The site on this target, a DUF1330 domain-containing protein from Bradyrhizobium, mixes greasy and charged chemistry. A helical face sets leucine, valine and proline among glutamate and lysines, and beside it lie strands and a glycine-containing loop with exposed backbone. A binder has to cover the nonpolar surface without stranding those charges and backbone groups away from water. The binder here is a nanobody of 126 residues.

Target sequence: MKTRYSVTLAMLAGFGLGAIAVQGLNAQATPPVYQVVEIEPSDMETYLKDYVPKAQAAIKSAGGKFLAAGGKTTTIEGEPPKPRIVIQQWDSVEKIKAYRDSAAFKELLPLRNKLAKFRSFAVEGLPQ

Starting nanobody: QVQLVESGGGLVQAGDSLRLSCAASGRTENVLWMGWFRQALGKEREFVAVIFVDIGSTYYTDSVKGRFTISRDNAKNTVYLQMNSLKPEDTAVYYCARLYESSSSSSSSGGVKYYWGQGTQVTVSS

The two are predicted to dock like this:
Amino acid sequence: MKTRYSVTLAMLAGFGLGAIAVQGLNAQATPPVYQVVEIEPSDMETYLKDYVPKAQAAIKSAGGKFLAAGGKTTTIEGEPPKPRIVIQQWDSVEKIKAYRDSAAFKELLPLRNKLAKFRSFAVEGLPQ
Amino acid sequence: QVQLVESGGGLVQAGDSLRLSCAASGRTENVLWMGWFRQALGKEREFVAVIFVDIGSTYYTDSVKGRFTISRDNAKNTVYLQMNSLKPEDTAVYYCARLYESSSSSSSSGGVKYYWGQGTQVTVSS
């Protein structure tokens, strides 16, 4: 009843351990990146109708995740924030730059510039 | 088709409160935002408040912050505007509006559908 399974199992175990070690070396965690966007809309109806749906779809498709978008702000200290604050999570600054270089963003840029003033910056999150 | 029907307007005195309602018939899915706008006699229509459905955030024009609150009831397919501490300057016709995203064809053919109600009059006397 004893079989030769031991040889096959040992070979699979050895190969499996090597594969795991190689994959571990290639899979490094990076901290998330948070983009803060300050927005001053000048024509809110057109901004909401024409810009927002296109921009939100493009940002989500590019890998941006909305954490806050136009919520009530409370000034704790210093100058008050701009009227509309958006906070997005991204995998990296490179992903943000890739979105800014995309055809989708460039197509929106004339409308974006007409309808609002923007100021934005990214900050690296803590290690996860 | 979507129809939007406002209600709750009326004549009140400065300092009073009103709650506007906007019931929508038909589709409840793929709403990007719901909002309120107003138009005073002889003026252009102006933004008042909006709620973004997917994200859940709200935004208000400066003159109503702290006095007006937008909210929704998904079960009734209704959006509300609670208006407190009303001023004569709030006198206007109030319109609700919604923006719907087109379904699977939105990327290629049209994108969005924009709907307006008929309006409800709010008059605030001094």

All structures are computed, and every effect on binding is inferred from those models rather than measured. Residues are numbered sequentially along each chain, not by an antibody scheme.

In the starting model, the nanobody's Trp33, Phe47, Val50 and Phe52 gather around the target's Leu48. Its Arg45 and Asp54 form salt bridges with the target's Glu45 and Lys60, respectively. This design is the first lead, and each variant is built on and compared with the current lead.

## Variant 1: positions 55 and 57

Following Ile55→Phe and Ser57→Glu, the complex shows impaired predicted binding. In the lead, these CDR2 residues meet the target's strands: Ile55 rests against Phe66, and Ser57 touches Ala69 and hydrogen-bonds to its backbone. The variant has no reliable docked position, so its contacts are unknown. Both replacements are larger and may crowd this edge, but their effects cannot be separated.

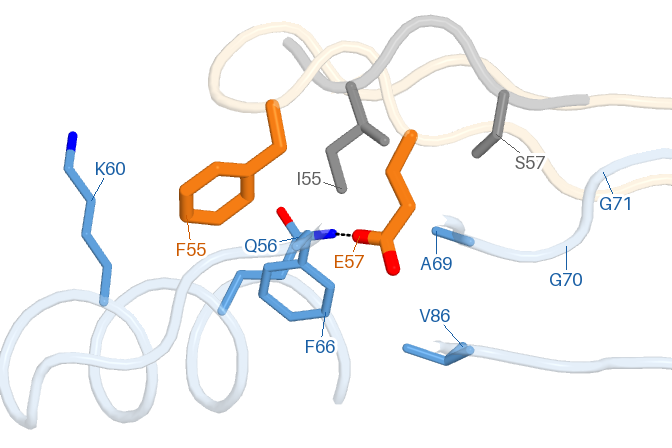
Ile55→Phe and Ser57→Glu near the target's Phe66 and Ala69, with old side chains in gray, new ones in orange and target residues in blue. These views use one predicted model apiece and draw its polar contacts as dashes; a bond that most other predictions lack is treated as absent in the text.

## Variant 2: positions 57 and 59

On this prediction, Ser57→Tyr with Tyr59→Asn would make binding weaker. The pair puts a bulky ring where serine meets the target's Ala69, and removes the ring that lies against its Met44 and Arg84. The model cannot place this nanobody with confidence, and either change could be responsible. The starting design remains the lead.

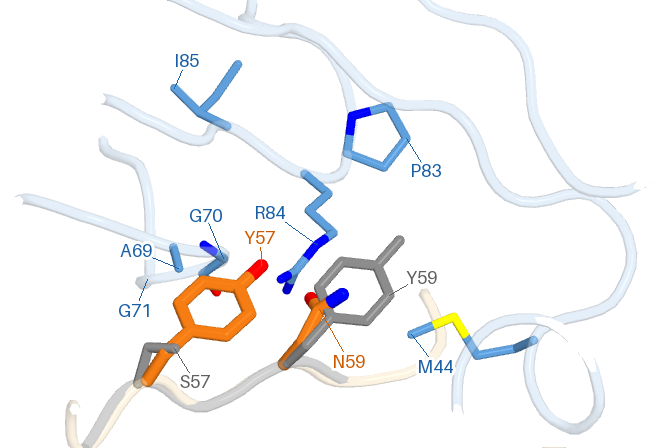
Ser57→Tyr and Tyr59→Asn laid onto the lead's pose, near the target's Met44, Ala69 and Arg84.

## Variant 3: positions 59 and 112

Under Tyr59→Pro and Val112→Phe, predicted affinity goes up. Pro59 gives up the tyrosine's contacts with the target's Met44 and Arg84 and sits against loop residue Gly70. In CDR3, Val112 only grazes the target's Lys49 and Pro53, whereas Phe112 lies against Pro53 and Lys54.

An aromatic face is a good partner for a proline ring or the carbon stem of a lysine, and compact Pro59 may suit the close approach that a glycine allows. Either could supply the gain. Both mutations carry forward into the new lead.

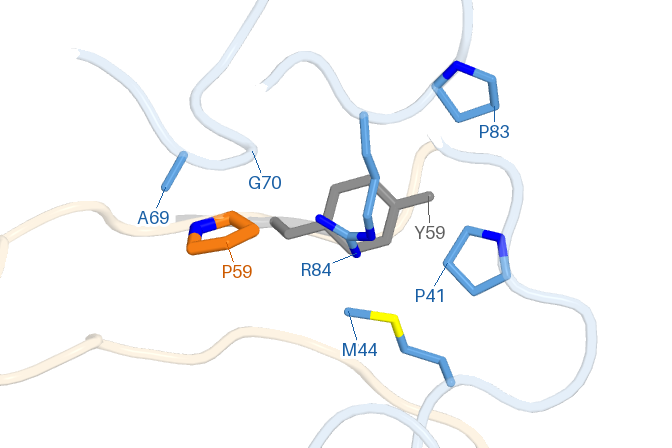
Tyr59→Pro beside the target's Met44, Gly70 and Arg84.

## Variant 4: positions 99 and 106

The predicted direction of binding for Leu99→His with Ser106→Asp is downward. Both positions are in CDR3, where Leu99 touches the target's Pro53 and Ser106 has no consistent partner. No dependable pose emerges. A polar imidazole may be a poor substitute for leucine on a nonpolar patch, though the added charge at 106 could also affect the loop.

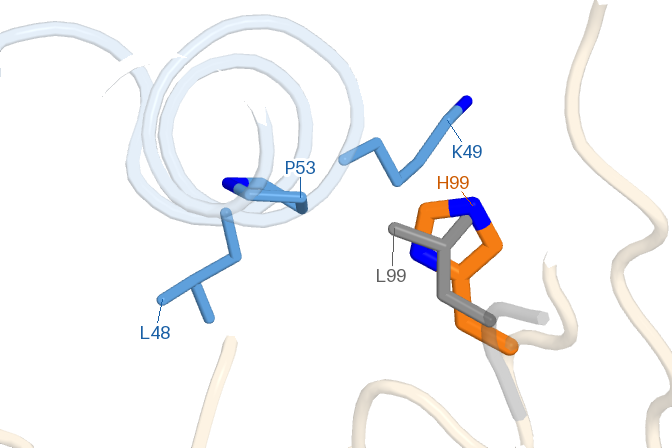
Leu99→His near the target's Leu48, Lys49 and Pro53.

## Variant 5: positions 99 and 114

Following Leu99→Phe and Tyr114→Lys, the modelled complex shows severely impaired binding. The lead's Tyr114 hydrogen-bonds to the target's Glu45 and leans on Lys49. Lysine might pair with that glutamate, but it also removes the ring and brings positive charge toward Lys49. Phenylalanine, meanwhile, needs more room than Leu99 occupies beside the target's Pro53. With the docking uncertain, these remain possible explanations only.

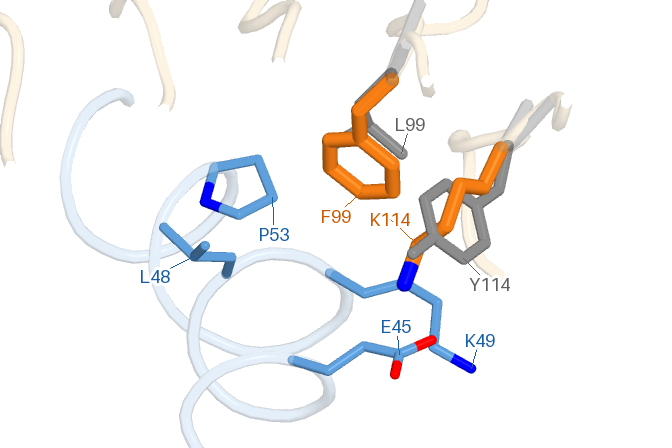
Leu99→Phe and Tyr114→Lys laid onto the lead's pose, near the target's Glu45, Lys49 and Pro53.

## Variant 6: positions 32 and 52

On this prediction, Leu32→Met with Phe52→Thr would make binding much weaker. In the lead, Leu32 of CDR1 touches the target's Pro53, and Phe52 of CDR2 covers Leu48 and Val52. The variant finds no convincing pose. Methionine keeps a nonpolar chain, while threonine is much smaller and more polar than phenylalanine, so lost coverage of the helix is a plausible cause, though not an isolated one.

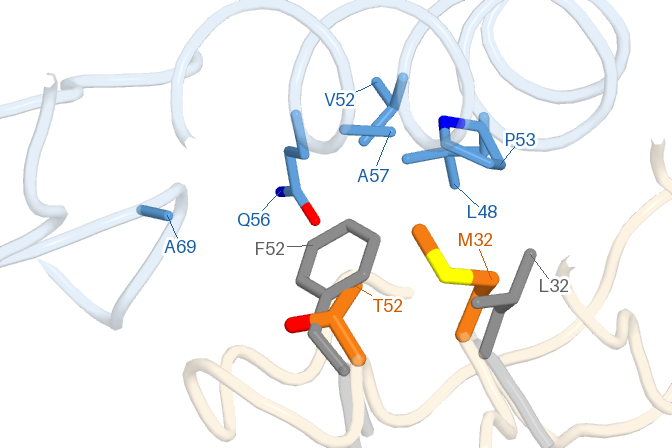
Leu32→Met and Phe52→Thr facing the target's Leu48, Val52 and Pro53.

## Variant 7: positions 99 and 112

Under Leu99→Ile and Phe112→Val, computed affinity goes down. Both original residues touch the target's Pro53, with Phe112 also reaching Lys54, and the variant cannot be positioned reliably. The result fits a useful role for the ring at 112. However, isoleucine branches closer to the backbone than leucine and may itself fit poorly, so this is not a clean test of the return to valine.

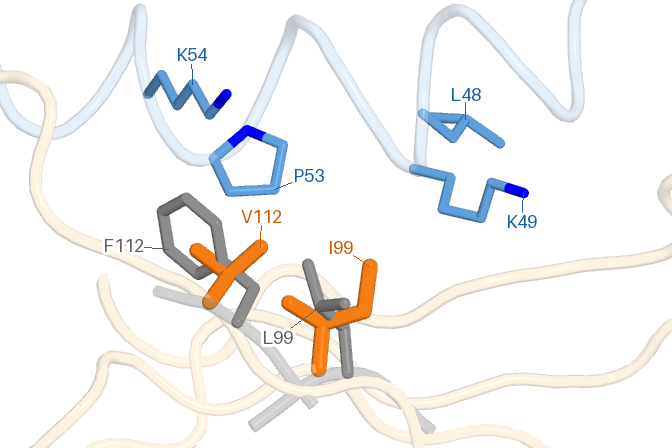
Leu99→Ile and Phe112→Val beside the target's Lys49, Pro53 and Lys54.

## Variant 8: positions 32 and 33

For Leu32→Phe with Trp33→Leu, the predicted direction of binding is sharply upward. Where Leu32 reaches only the target's Pro53, Phe32 spreads across Val52, Pro53 and Gln56. Leu33 keeps contact with the target's Leu48 but loses the tryptophan's hydrogen bond to that residue's backbone.

CDR3 adjusts too. Leu99 leaves the target's Pro53 and is found against Lys49, Phe112 lets go of Lys54, and the hydrogen bond from Tyr114 moves from the side chain of Glu45 to its backbone. Shifting aromatic bulk from 33 to 32 may let CDR1 sit better along the helix, outweighing the lost contacts. Both mutations join the lead.

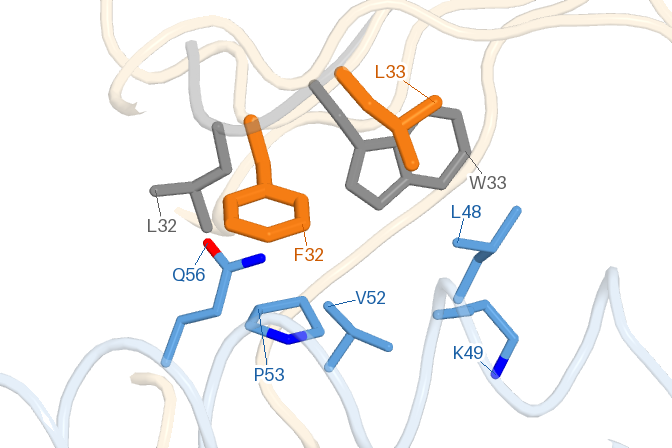
Leu32→Phe and Trp33→Leu against the target's Leu48, Val52, Pro53 and Gln56.

## Variant 9: positions 59 and 114

Following Pro59→Arg and Tyr114→Arg, predicted binding is badly impaired. In the current lead, Pro59 touches the target's Gly70, while Tyr114 lies on Glu45 and Lys49 and bonds to the Glu45 backbone. No trustworthy pose results. The mutations put long cations near the target's Arg84 and Lys49, so repulsion, crowding and loss of the tyrosine ring could all contribute.

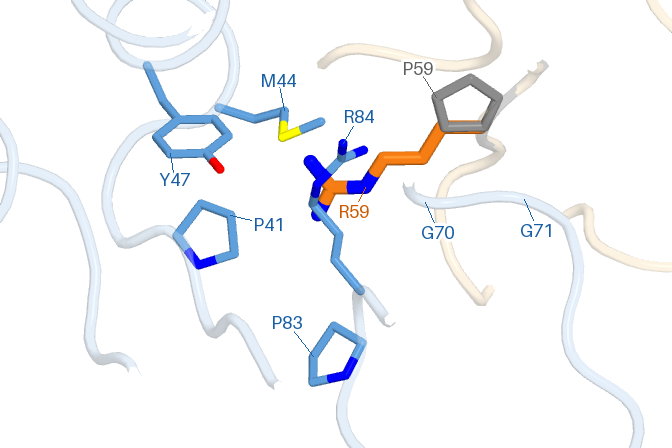
Pro59→Arg laid onto the lead's pose, near the target's Met44, Gly70 and Arg84.

## Variant 10: positions 54 and 57

On this prediction, Asp54→Glu with Ser57→Asp would make binding essentially no different. Glu54 preserves the salt bridge to the target's Lys60. Asp57 keeps the serine's interactions with Ala69 and adds a hydrogen bond to the backbone of Gly71. The nanobody's Phe52 and Ile55 also gain contact with Ala69, and its Tyr60 with the target's Lys72.

These additions bring no clear benefit, perhaps because stripping water from a carboxylate costs about what its new bonds return. Neither mutation is kept.

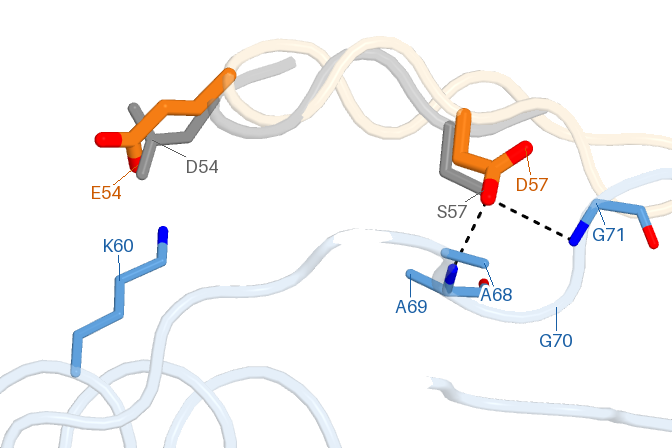
Asp54→Glu and Ser57→Asp near the target's Lys60, Ala69 and Gly71.

## Variant 11: positions 52 and 59

Under Phe52→Met and Pro59→Tyr, modelled affinity goes down steeply. Phe52 sits firmly on the target's Leu48 and Val52, whereas Met52 only brushes those residues and Gln56. Tyr59 extends beyond the proline's contact with Gly70 to reach the target's Leu48, Ala69 and Arg84.

A flexible methionine seems unable to replace the broad ring over the helix, and the wider reach of Tyr59 does not rescue the pair. The tyrosine could also carry a cost of its own.

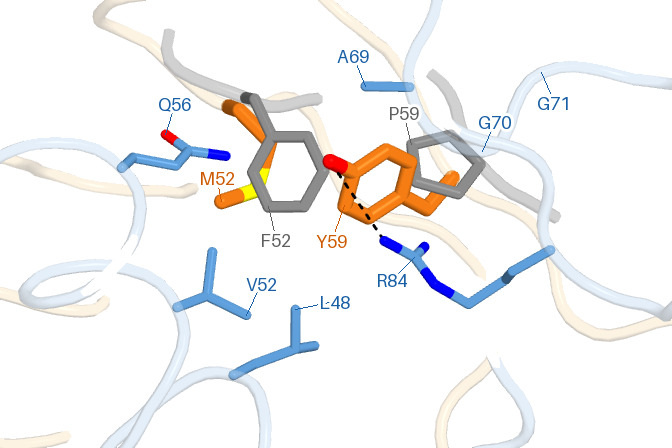
Phe52→Met and Pro59→Tyr among the target's Leu48, Val52, Ala69, Gly70 and Arg84.

## Variant 12: positions 52 and 99

The predicted direction for Phe52→Leu with Leu99→Tyr is strongly downward. One mutation shrinks the side chain covering the target's Leu48 and Val52, and the other enlarges the one against Lys49. The model settles on no secure arrangement. Leucine is still hydrophobic, so if position 52 is the cause, size and shape matter there as well as greasiness. Crowding at 99 is also plausible.

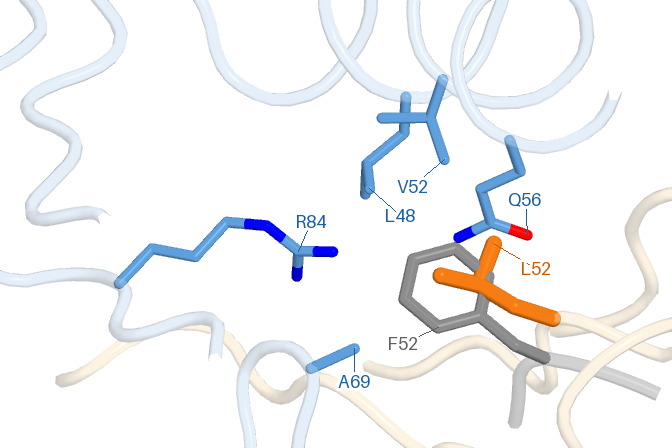
Phe52→Leu near the target's Leu48, Val52 and Ala69.

## Variant 13: positions 57 and 58

Following Ser57→Gly and Thr58→Met, the complex shows improved predicted binding. Gly57 loses the hydrogen bond to the target's Ala69 and only skims that residue. Thr58 lightly touches the target's Gly71 and Lys72, and Met58 is similarly loose along Ala69 to Lys72. The nanobody's Phe52 now rests on Ala69 as well.

The mutated residues' own contacts do not explain the gain. Glycine may let CDR2 relax and seat Phe52 more fully, although variant 10 makes that same Ala69 contact without improving. Both mutations carry forward.

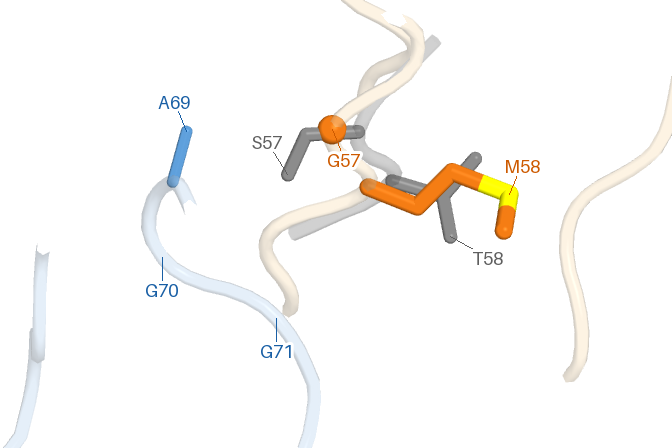
Ser57→Gly and Thr58→Met alongside the target's Ala69, Gly70 and Gly71.

## Variant 14: positions 32 and 109

On this prediction, Phe32→Leu with Ser109→Gly would make binding weaker. Leu32 retains the target's Pro53 but loses Val52 and Gln56. Position 109 only grazes the target's Lys54, as either serine or glycine. New contacts from the nanobody's Asp62 to Pro83, and from Phe112 to Lys54, do not compensate. This supports a contribution from the ring at 32, though glycine could also loosen CDR3. The lead is unchanged.

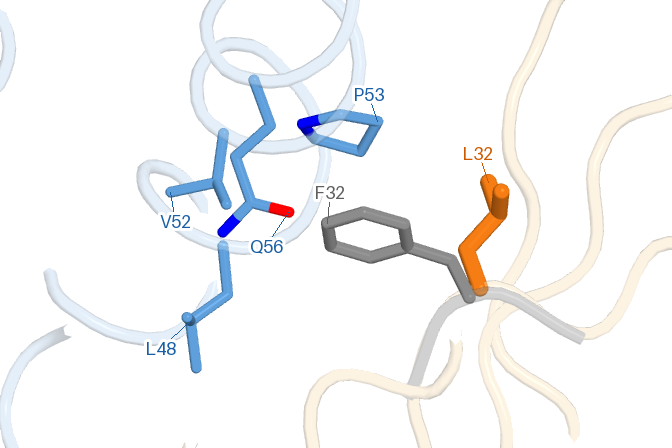
Phe32→Leu facing the target's Val52, Pro53 and Gln56.

## Variant 15: positions 52 and 99

Under Phe52→Gln and Leu99→Gln, expected affinity falls a long way. Polar amides replace the ring on the target's Leu48, Val52 and Ala69 and the leucine on Lys49, and the pose becomes uncertain. Nonpolar surfaces offer amides little hydrogen bonding in return for lost water, which may explain the decline.

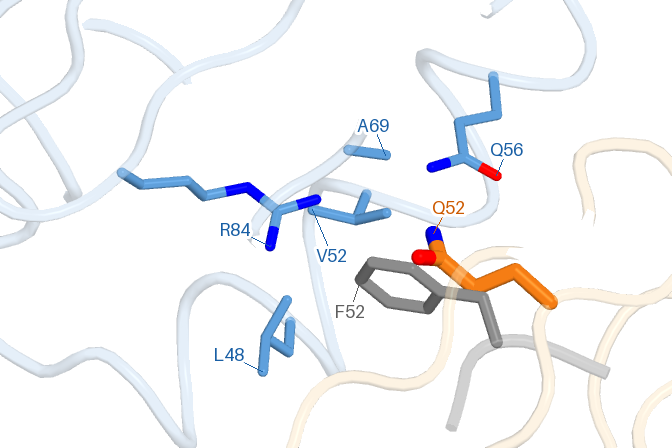
Phe52→Gln near the target's Leu48, Val52 and Ala69.

## The resulting design

The best design is variant 13, with a confidently modelled interface and predicted binding far better than the start. It carries Leu32→Phe, Trp33→Leu, Ser57→Gly, Thr58→Met, Tyr59→Pro and Val112→Phe.

Final nanobody: QVQLVESGGGLVQAGDSLRLSCAASGRTENVFLMGWFRQALGKEREFVAVIFVDIGGMPYTDSVKGRFTISRDNAKNTVYLQMNSLKPEDTAVYYCARLYESSSSSSSSGGFKYYWGQGTQVTVSS

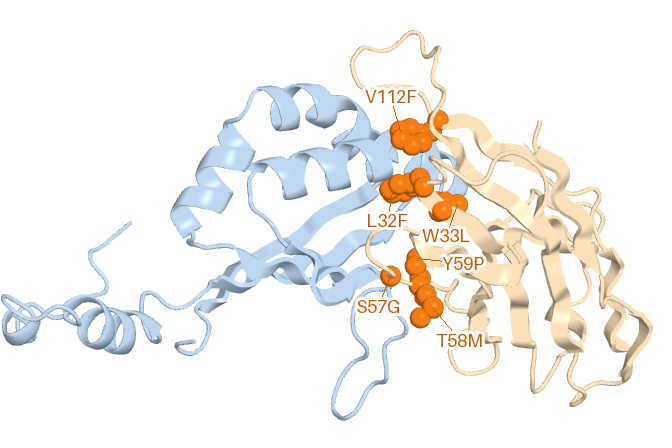
The whole final complex, with the target in pale blue, the nanobody in pale orange and side chains that differ from the start as orange spheres.

## What the target asks of a binder

The predictions favor broad nonpolar coverage of the target's Leu48, Val52 and Pro53. The nanobody supplies it through rings at 32, 52 and 112, supported by Leu33, Phe47 and Val50, while Leu99 rests on the target's Lys49. Along the strands and loop, they favor compact Gly57 and Pro59, accompanied by Met58, with Ile55 on the target's Phe66.

Around this core, the favored model pairs the nanobody's Arg45 with the target's Glu45, Asp54 with Lys60, and Asp62 with Arg84. Glutamate appears tolerable at 54. The nanobody's Phe37, Tyr114 and Trp116 also surround Glu45, with Tyr114 bonding to its backbone. The backbone of the nanobody's Tyr60 bonds to Arg84, and its Lys65 bonds to the backbone of the target's Pro83, though it brings a like charge close to Arg84.

The predictions argue against replacing Phe52 or Leu99, putting a cation at 114, or placing large residues at 57. Every mutation comes as part of a pair, and Phe52 and Leu99 are sometimes changed together, so these are patterns rather than isolated effects. Overall, the models favor a close fit over the helix more than extra hydrogen bonds at its margins.